An arginine closes the target chain, at the tip of a tail that lies against the binder. The target is a ricin B lectin domain-containing protein from Streptomyces silvensis, and the binder is a 65-residue minibinder.

Target sequence: MIAMDYVDSPDANWDAADIDQTASVIRLNTFKRSTLQAGKSYVVWNRGTGKALDGGTAQTSVVQWTYSGLPQQRWALETAGSGTYRLRCERSGKYLTCHPGSGATQENGSHHTWRLAPHSDGDGFQLELDSAGTCLHTPGSNKGSGVQPHLGSSAGSDEYRWMFDERVQVR

Starting binder: DALELLLEIPDEEDLAKRTNYFRHRGRIYAFFGTIFFEDGDRLFRVSSHRLATESEIAAVRAHLA

This is the structural model for those sequences.
């Protein structure tokens, strides 16, 4: 892997000369999609909106929100058998679910489990609710904080792409 | 010489956007861009870069301590 490919838009000063060009893409590290690890916690964020999945102070509803680095935005990945997973909010200890026809919630002792299907291009995952066969998305790629994800039929668009990030620093 | 990633700071409004601080030849640089994945690899598409300011260097060093 090239550690540095190109710098696409240098500042056109001394600093550009020091780095010399013009890698537009830098490989940060190598992850295989199959390396999501049960037992680890992730910031789960929507590619279409840039927002983090957030349990809030929340007892029930799950929304997207601007990144905070707080425990309500960290989700522990737990195996649930048959290639499925649960996502447990660190702050609440409750599990992500989404009932057909309504928005995402978190519940104690939930049996709602998810299949994490990597997208064919290697960029992000679909979260398919095992019991429903439909996928979590932020409708219309609405970038608002407080918007509740729902289930829908995946069309491969960015609002159905969920990124799992274990090393997001707090500002 | 390879770039050494020291610290990655997300944009709070769009988690795809990052400021990545790299060390290169004894200097610390701030790189601005977006992350994406391709075939399991975590990649960073650079929009621009500059030398880190003194306050940024201090913050990076505090993080590494």
């Amino acid at each position: 892997m090239i550690a540095m490919d190109y710098v696409d838009s240098p500042d056109a000063n001394w600093d550009a000369a020091d780095i010399d060009q013009t890698a537009s893409v830098i490989r940060l590290n190598t992850f295989k999609r199959s390396t999501l690890q049960a037992g680890k916690s992730y910031v789960v964020w929507n590619r279409g909106t840039g927002k983090a999945l957030d349990g809030g102070t929340a007892q029930t509803s799950v929304v997207q929100w601007t990144y905070s680095g707080l425990p309500q935005q960290r989700w522990a990945l737990e195996t649930a058998g048959s290639g499925t997973y649960r996502l447990r909010c660190e702050r609440s200890g409750k599990y992500l679910t989404c009932h057909p026809g309504s928005g995402a919630t978190q519940e104690n002792g939930s049996h709602h489990t998810w299949r994490l299907a990597p997208h064919s291009d290697g960029d992000g995952f679909q979260l398919e609710l095992d019991s429903a066969g439909t996928c979590l998305h932020t409708p219309g790629s609405n970038k608002g904080s407080g918007v509740q994800p729902h289930l829908g039929s995946s069309a491969g668009s960015d609002e159905y792409r969920w990124m799992f990030d274990e090393r997001v620093q707090v500002r | 010489d390879a770039l050494e990633l020291l610290l990655e700071i997300p944009d709070e409004e769009d988690l795809a956007k990052r400021t990545n601080y790299f060390r290169h030849r004894g200097r610390i640089y701030a790189f601005f861009g977006t992350i994406f994945f391709e075939d399991g690899d975590r990649l960073f598409r650079v929009s621009s870069h500059r030398l880190a300011t003194e306050s940024e260097i201090a913050a990076v060093r505090a993080h590494l301590a």

Every structure and binding verdict here comes from computation, with no experiment behind it. Each mutant is built on the running best, initially the starting binder, and its swaps carry forward only if it takes the lead.

What does I9E/L15V/R45H do? Binder I9 rests on target R171, L15 nestles against target W45, A52 and Y67, and R45 lies on target V25. The mutant underperforms badly in silico, and the model cannot place it reliably. Shortening the leucine or charging position 9 may spoil nonpolar packing, but the swaps cannot be separated.

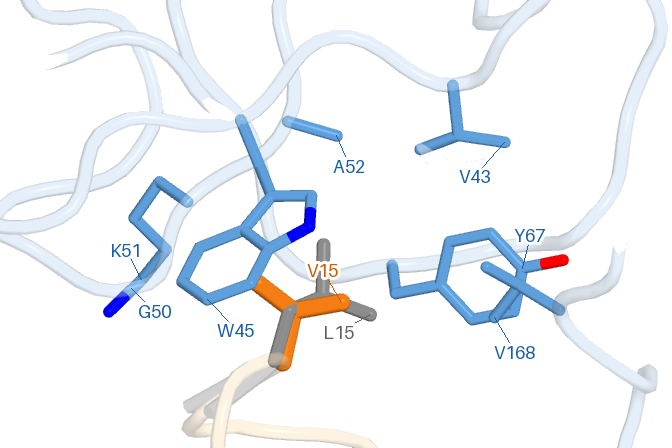
L15V overlaid on the earlier pose, with the old side chain gray, the new one orange, and target residues including W45, A52 and Y67 blue. These views use one predicted model apiece and draw its polar contacts as dashes; the text goes by what most predictions agree on, which may be fewer bonds.

Does R42K matter? This strand arginine hydrogen-bonds to the backbone of target L28 and N29 and forms a salt bridge with D165. Predicted binding is essentially unchanged. Lysine gives up the N29 bond but keeps the others and reaches the backbone of target R167, so either positive side chain seems to serve.

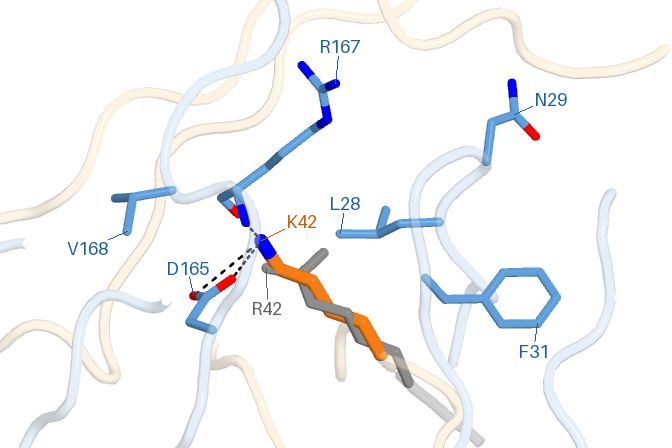
R42K among target L28, N29, D165 and R167.

What about H24Y, at a strand position with no lasting target contact? The model calls it a draw. Tyrosine settles against target W14 and I19, a reminder that an added contact need not improve a design.

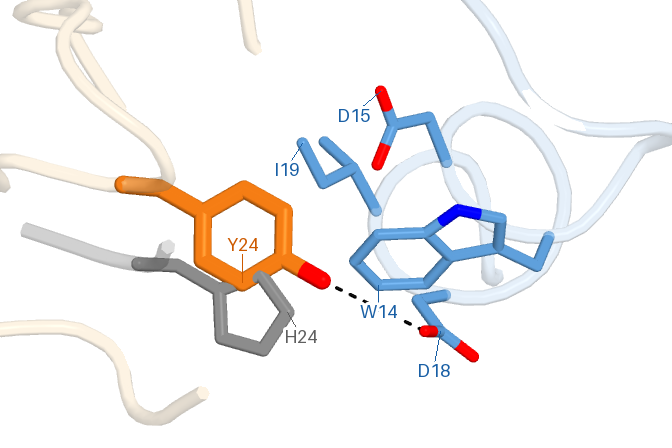
H24Y beside target W14 and I19.

How does L15V/R27N/L51H fare? Only L15 engages the target, around W45, while binder R27 and L51 sit on strands without steady partners. The predicted effect is strongly negative, with no dependable pose. L15V has now appeared in two poor mutants, hinting that valine is too short, though it was never tested alone.

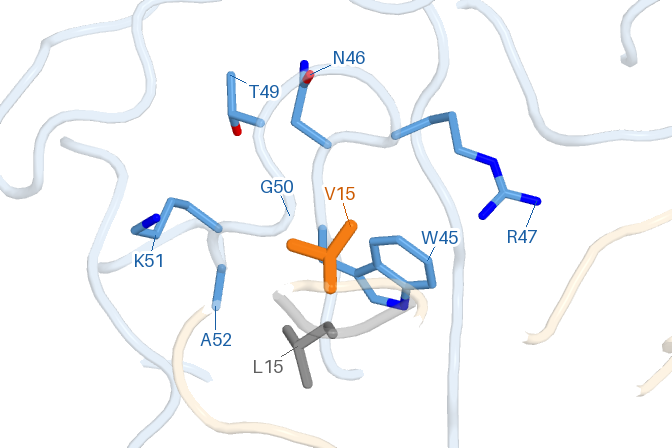
L15V laid onto the earlier pose, near target W45, G50 and A52.

What happens with L5F/R25Y/R50N? Binder L5 grazes target L28, and neither arginine holds a steady contact. This mutant is far less likely to bind, by the model. No convincing complex emerges, and the old contacts do not explain why.

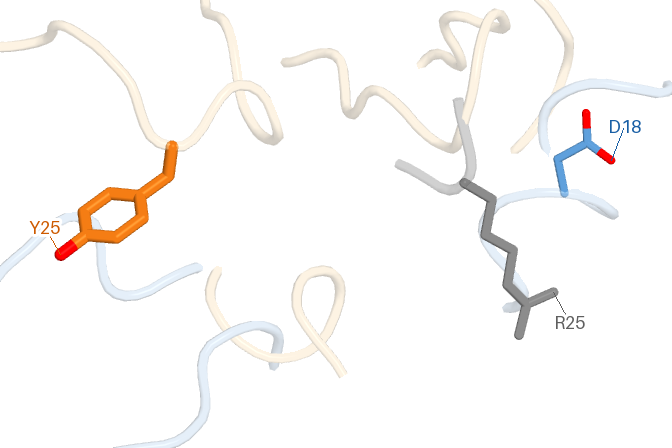
R25Y superimposed on the earlier pose, near target D18.

Where does P10A/E12P/A59E lead? Binder P10 touches target Y67, V168 and Q169, E12 bonds to the Y67 backbone and leans on R171, and A59, in the helix, has no steady partner. The mutant outperforms in silico and becomes the running best.

A10 now makes a backbone hydrogen bond with target Q169, plausibly because alanine has the amide hydrogen that proline lacks. P12 keeps the Y67 bond and presses against target Y67 and V170, while E59 forms a salt bridge with target R171. Any of these could contribute, and all three swaps carry forward.

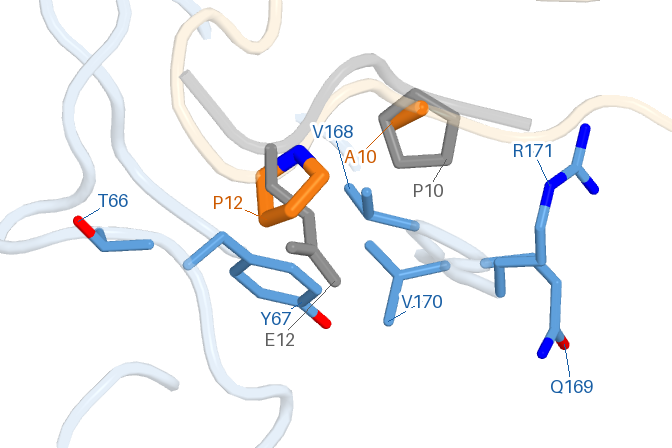
P10A and E12P alongside target Y67, Q169, V170 and R171.

What follows from D1E/Y21A/R23Q? Binder Y21, on a strand, hydrogen-bonds to target R171, while the other two make no regular contact. The trio is predicted to diminish binding sharply, leaving no trustworthy pose. Losing the tyrosine's hydroxyl and ring is a reasonable suspect, though an unproven one.

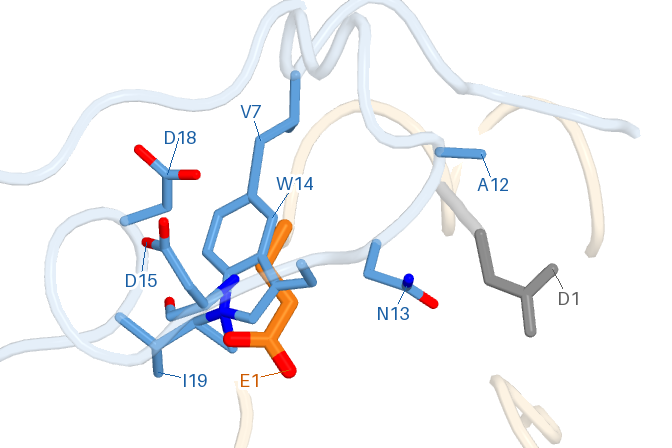
D1E mapped onto the earlier pose, near target W14, D15 and D18.

How about P12E/L15S/R42Y? Binder P12 sits against target Y67 and V170, L15 against W45 and Y67, and R42 against L28. The mutant falls far behind in silico, and its placement is uncertain. Glutamate was workable at position 12 in the starting binder, so suspicion leans toward the small polar serine facing aromatic rings, or the lost charge at 42.

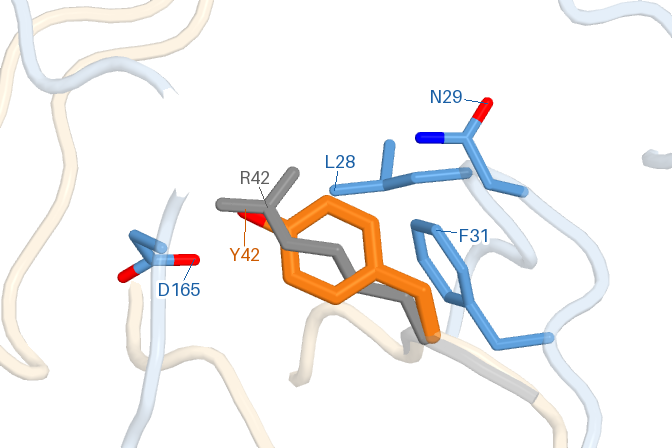
R42Y on the earlier pose, with target L28, F31 and D165.

Does D1L make a difference? The binder's first residue has no settled contact with the target. The predicted effect is neutral. Leucine only brushes target I19 and T22, probably burying too little surface to count.

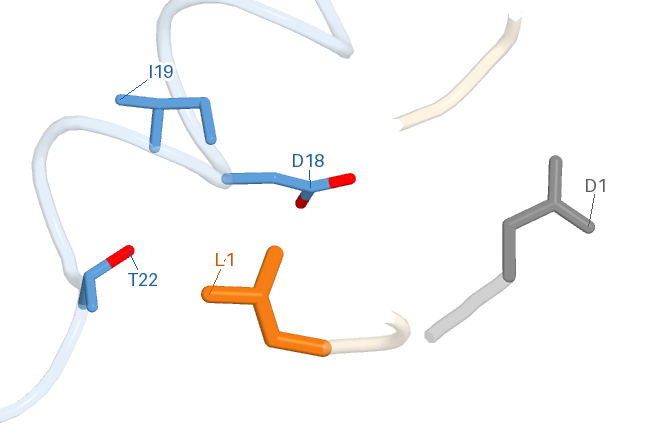
D1L near target I19 and T22, with the old binder overlaid on the new pose.

What does A10F bring? The alanine pairs its backbone with that of target Q169. By the model, binding becomes much less likely, and no clear pose survives. Both proline and alanine fit here, which suggests that a large ring crowds the close approach to the target's tail.

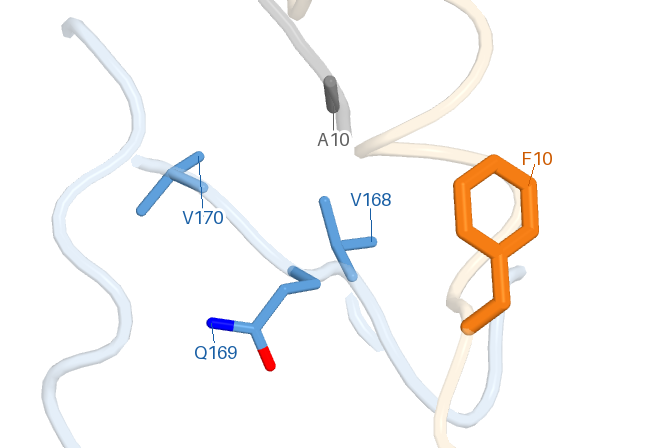
A10F placed on the earlier pose, beside target V168, Q169 and V170.

And E56I? This helix glutamate makes only glancing contact with target R171. The swap is predicted to diminish binding severely, and the model finds no reliable arrangement. So faint a contact hardly explains that, but a greasy, beta-branched side chain may suit this helix position poorly.

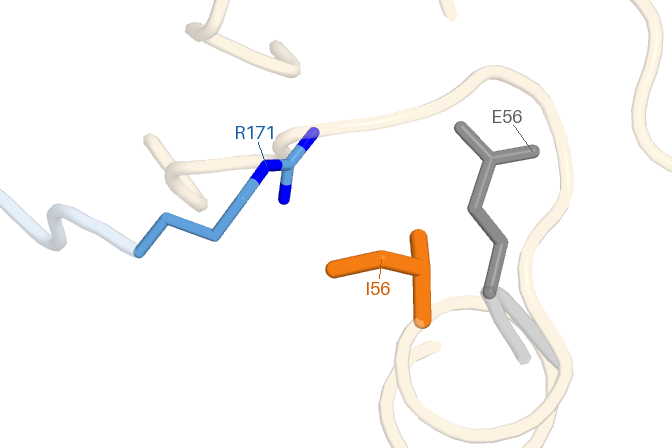
E56I overlaid on the earlier pose, near target R171.

What if the same glutamate, at the fringe of target R171, changes by E56Q? The mutant draws level in silico. Glutamine has no steady target contact, and binder Y21 loses its bond to R171. The charge thus looks dispensable, so isoleucine's trouble more likely lies in its shape or hydrophobicity.

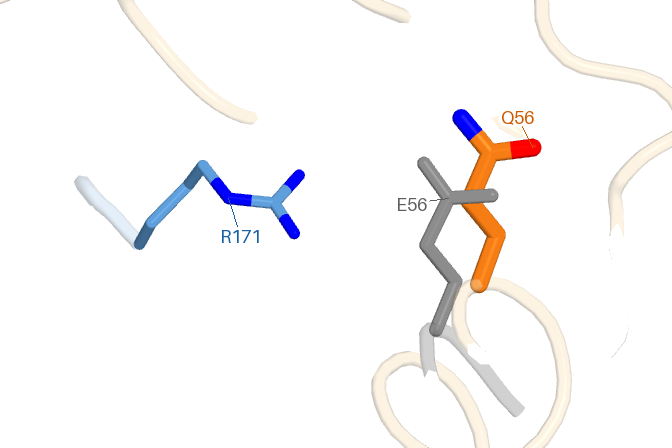
E56Q with target R171.

How does I9Y/P12Y/D41M turn out? Binder I9 lies along target Q169, V170 and R171, P12 meets Y67 and V170, and D41 forms a salt bridge with target R27. The predicted effect is large and negative. The pose shifts: Y9 loses V170, Y12 loses Y67, and M41 touches R27 without pairing charges. The bulky rings may displace the binder, though the missing salt bridge could matter too.

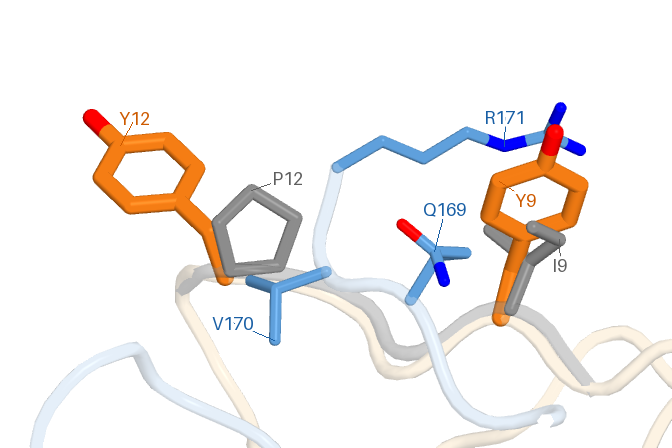
P12Y and I9Y near target Q169, V170 and R171, with the old binder laid onto the new pose.

What comes of E4K/R23V/E56V? Binder E4 touches target M1, R23 has no steady partner, and E56 skims target R171. The mutant underperforms by a wide computed margin and has no credible pose. Valine at 56 echoes the beta-branched isoleucine, but the other swaps, including a charge reversal, may share the blame.

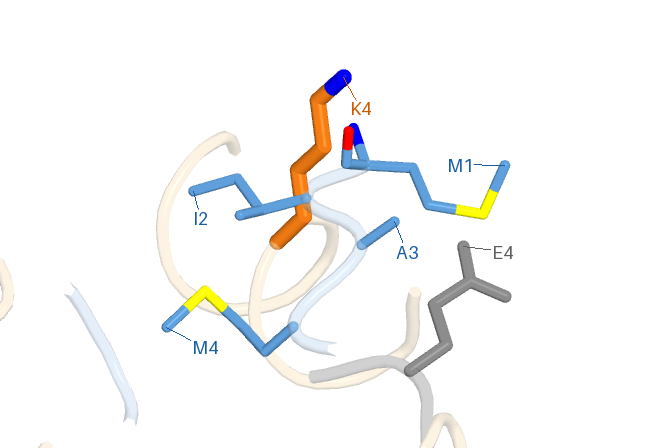
E4K on the earlier pose, beside target M1 through M4.

What is the effect of L6F/R42K/F44V? Binder L6 lacks a stable contact, R42 pairs with the backbone of target L28 and N29, and F44 covers target I26 and L28. Predicted binding drops steeply, with the complex left unresolved. R42K alone was harmless in the starting binder, so lost aromatic packing at 44 or added bulk at 6 seems the likelier cause.

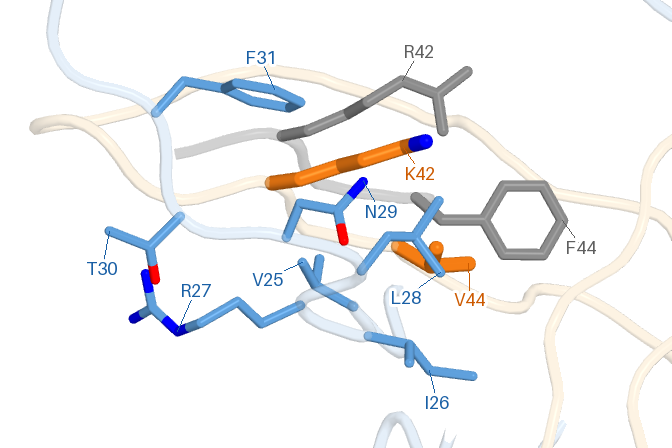
R42K and F44V superimposed on the earlier pose, along target I26, R27 and L28.

Does F37Y change the picture? This strand phenylalanine lies against target D123 and M163. The swap is predicted to boost binding and joins the running best. Tyrosine preserves that packing and shows a backbone hydrogen bond to D123, also seen in the starting binder. Its hydroxyl may suit these partly polar surroundings, though no specific partner is evident.

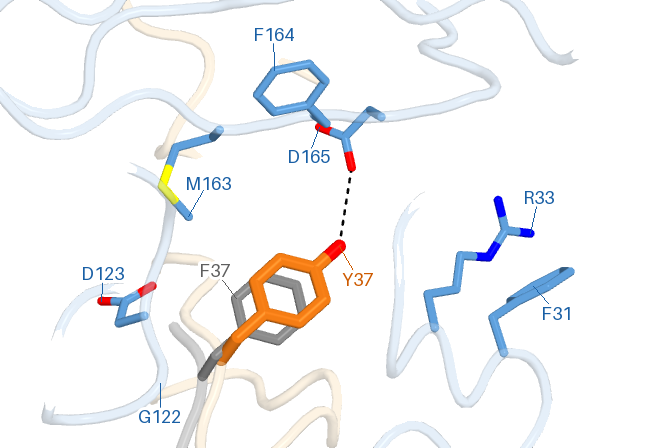
F37Y among target F31, D123 and M163.

What about L43M, where the leucine rests on target V25 and R27? This mutant is more likely to bind, by the model, and takes over as the running best. Methionine touches the same residues, while binder Y37 gains contact with target S34 and E56 forms a salt bridge with target R171. A more flexible side chain may let the wider interface settle.

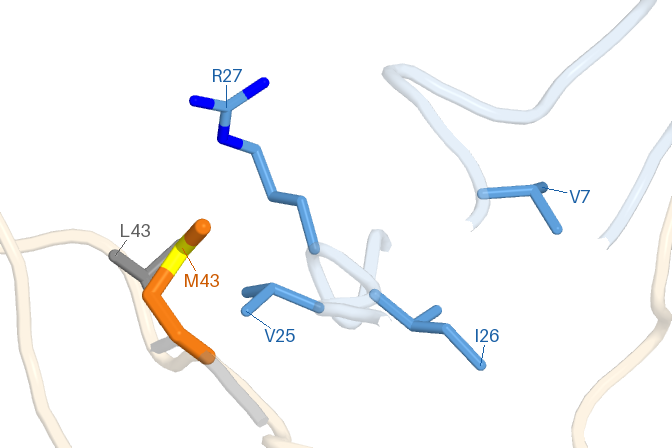
L43M next to target V25 and R27.

How does L5M/I9V/D39S do? Binder L5 lightly touches target L28, I9 lines the target's tail, and D39, in a loop, makes backbone hydrogen bonds with target R33 and D121. The predicted effect is heavily negative, with no secure pose. Thinner packing at 9 or an altered loop at 39 could be responsible.

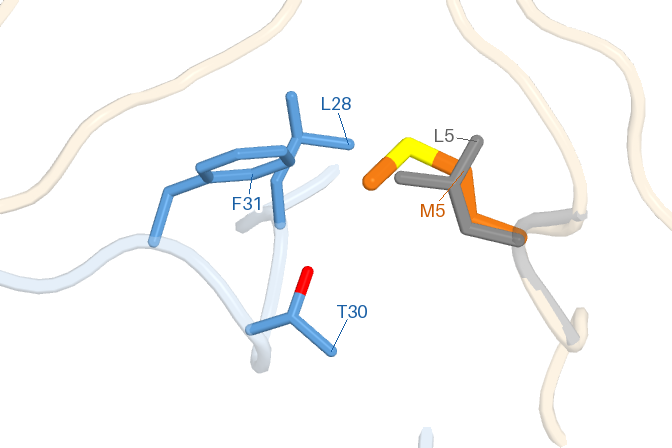
L5M mapped onto the earlier pose, near target L28, T30 and F31.

The overall best carries P10A/E12P/F37Y/L43M/A59E. It far outperforms the starting binder in silico, and its interface is confidently predicted.

Final binder: DALELLLEIADPEDLAKRTNYFRHRGRIYAFFGTIFYEDGDRMFRVSSHRLATESEIAEVRAHLA

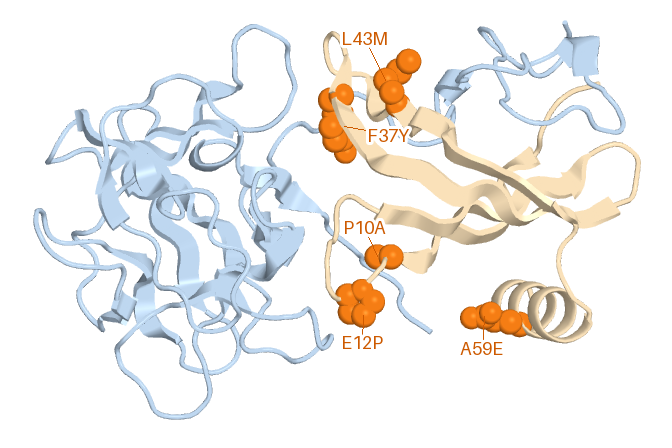
The final complex, with the target pale blue, the binder pale orange and side chains that differ from the start as orange spheres.

The predictions favor a binder that pairs backbones with this target and adds nonpolar packing alongside. Binder R42, F44 and V46 hydrogen-bond along target S24 to L28, with phenylalanines 22, 31 and 44 gathered on target I26. Position 42 accepts arginine or lysine opposite target D165, methionine is preferred to leucine at 43, and tyrosine to phenylalanine at 37. Binder L15 covers target W45 and Y67, and D41 pairs with target R27.

At the target's tail, the model favors isoleucine at binder position 9 and the combination of a small residue at 10, proline at 12 and glutamate at 59, with Y21 and a polar residue at 56 also near target R171. The clearest things to avoid are a bulky ring at 10 and a beta-branched hydrophobic residue at 56. Trimming binder I9, L15, Y21 or F44 also looks risky for predicted binding, although that evidence comes entirely from mutants with several swaps.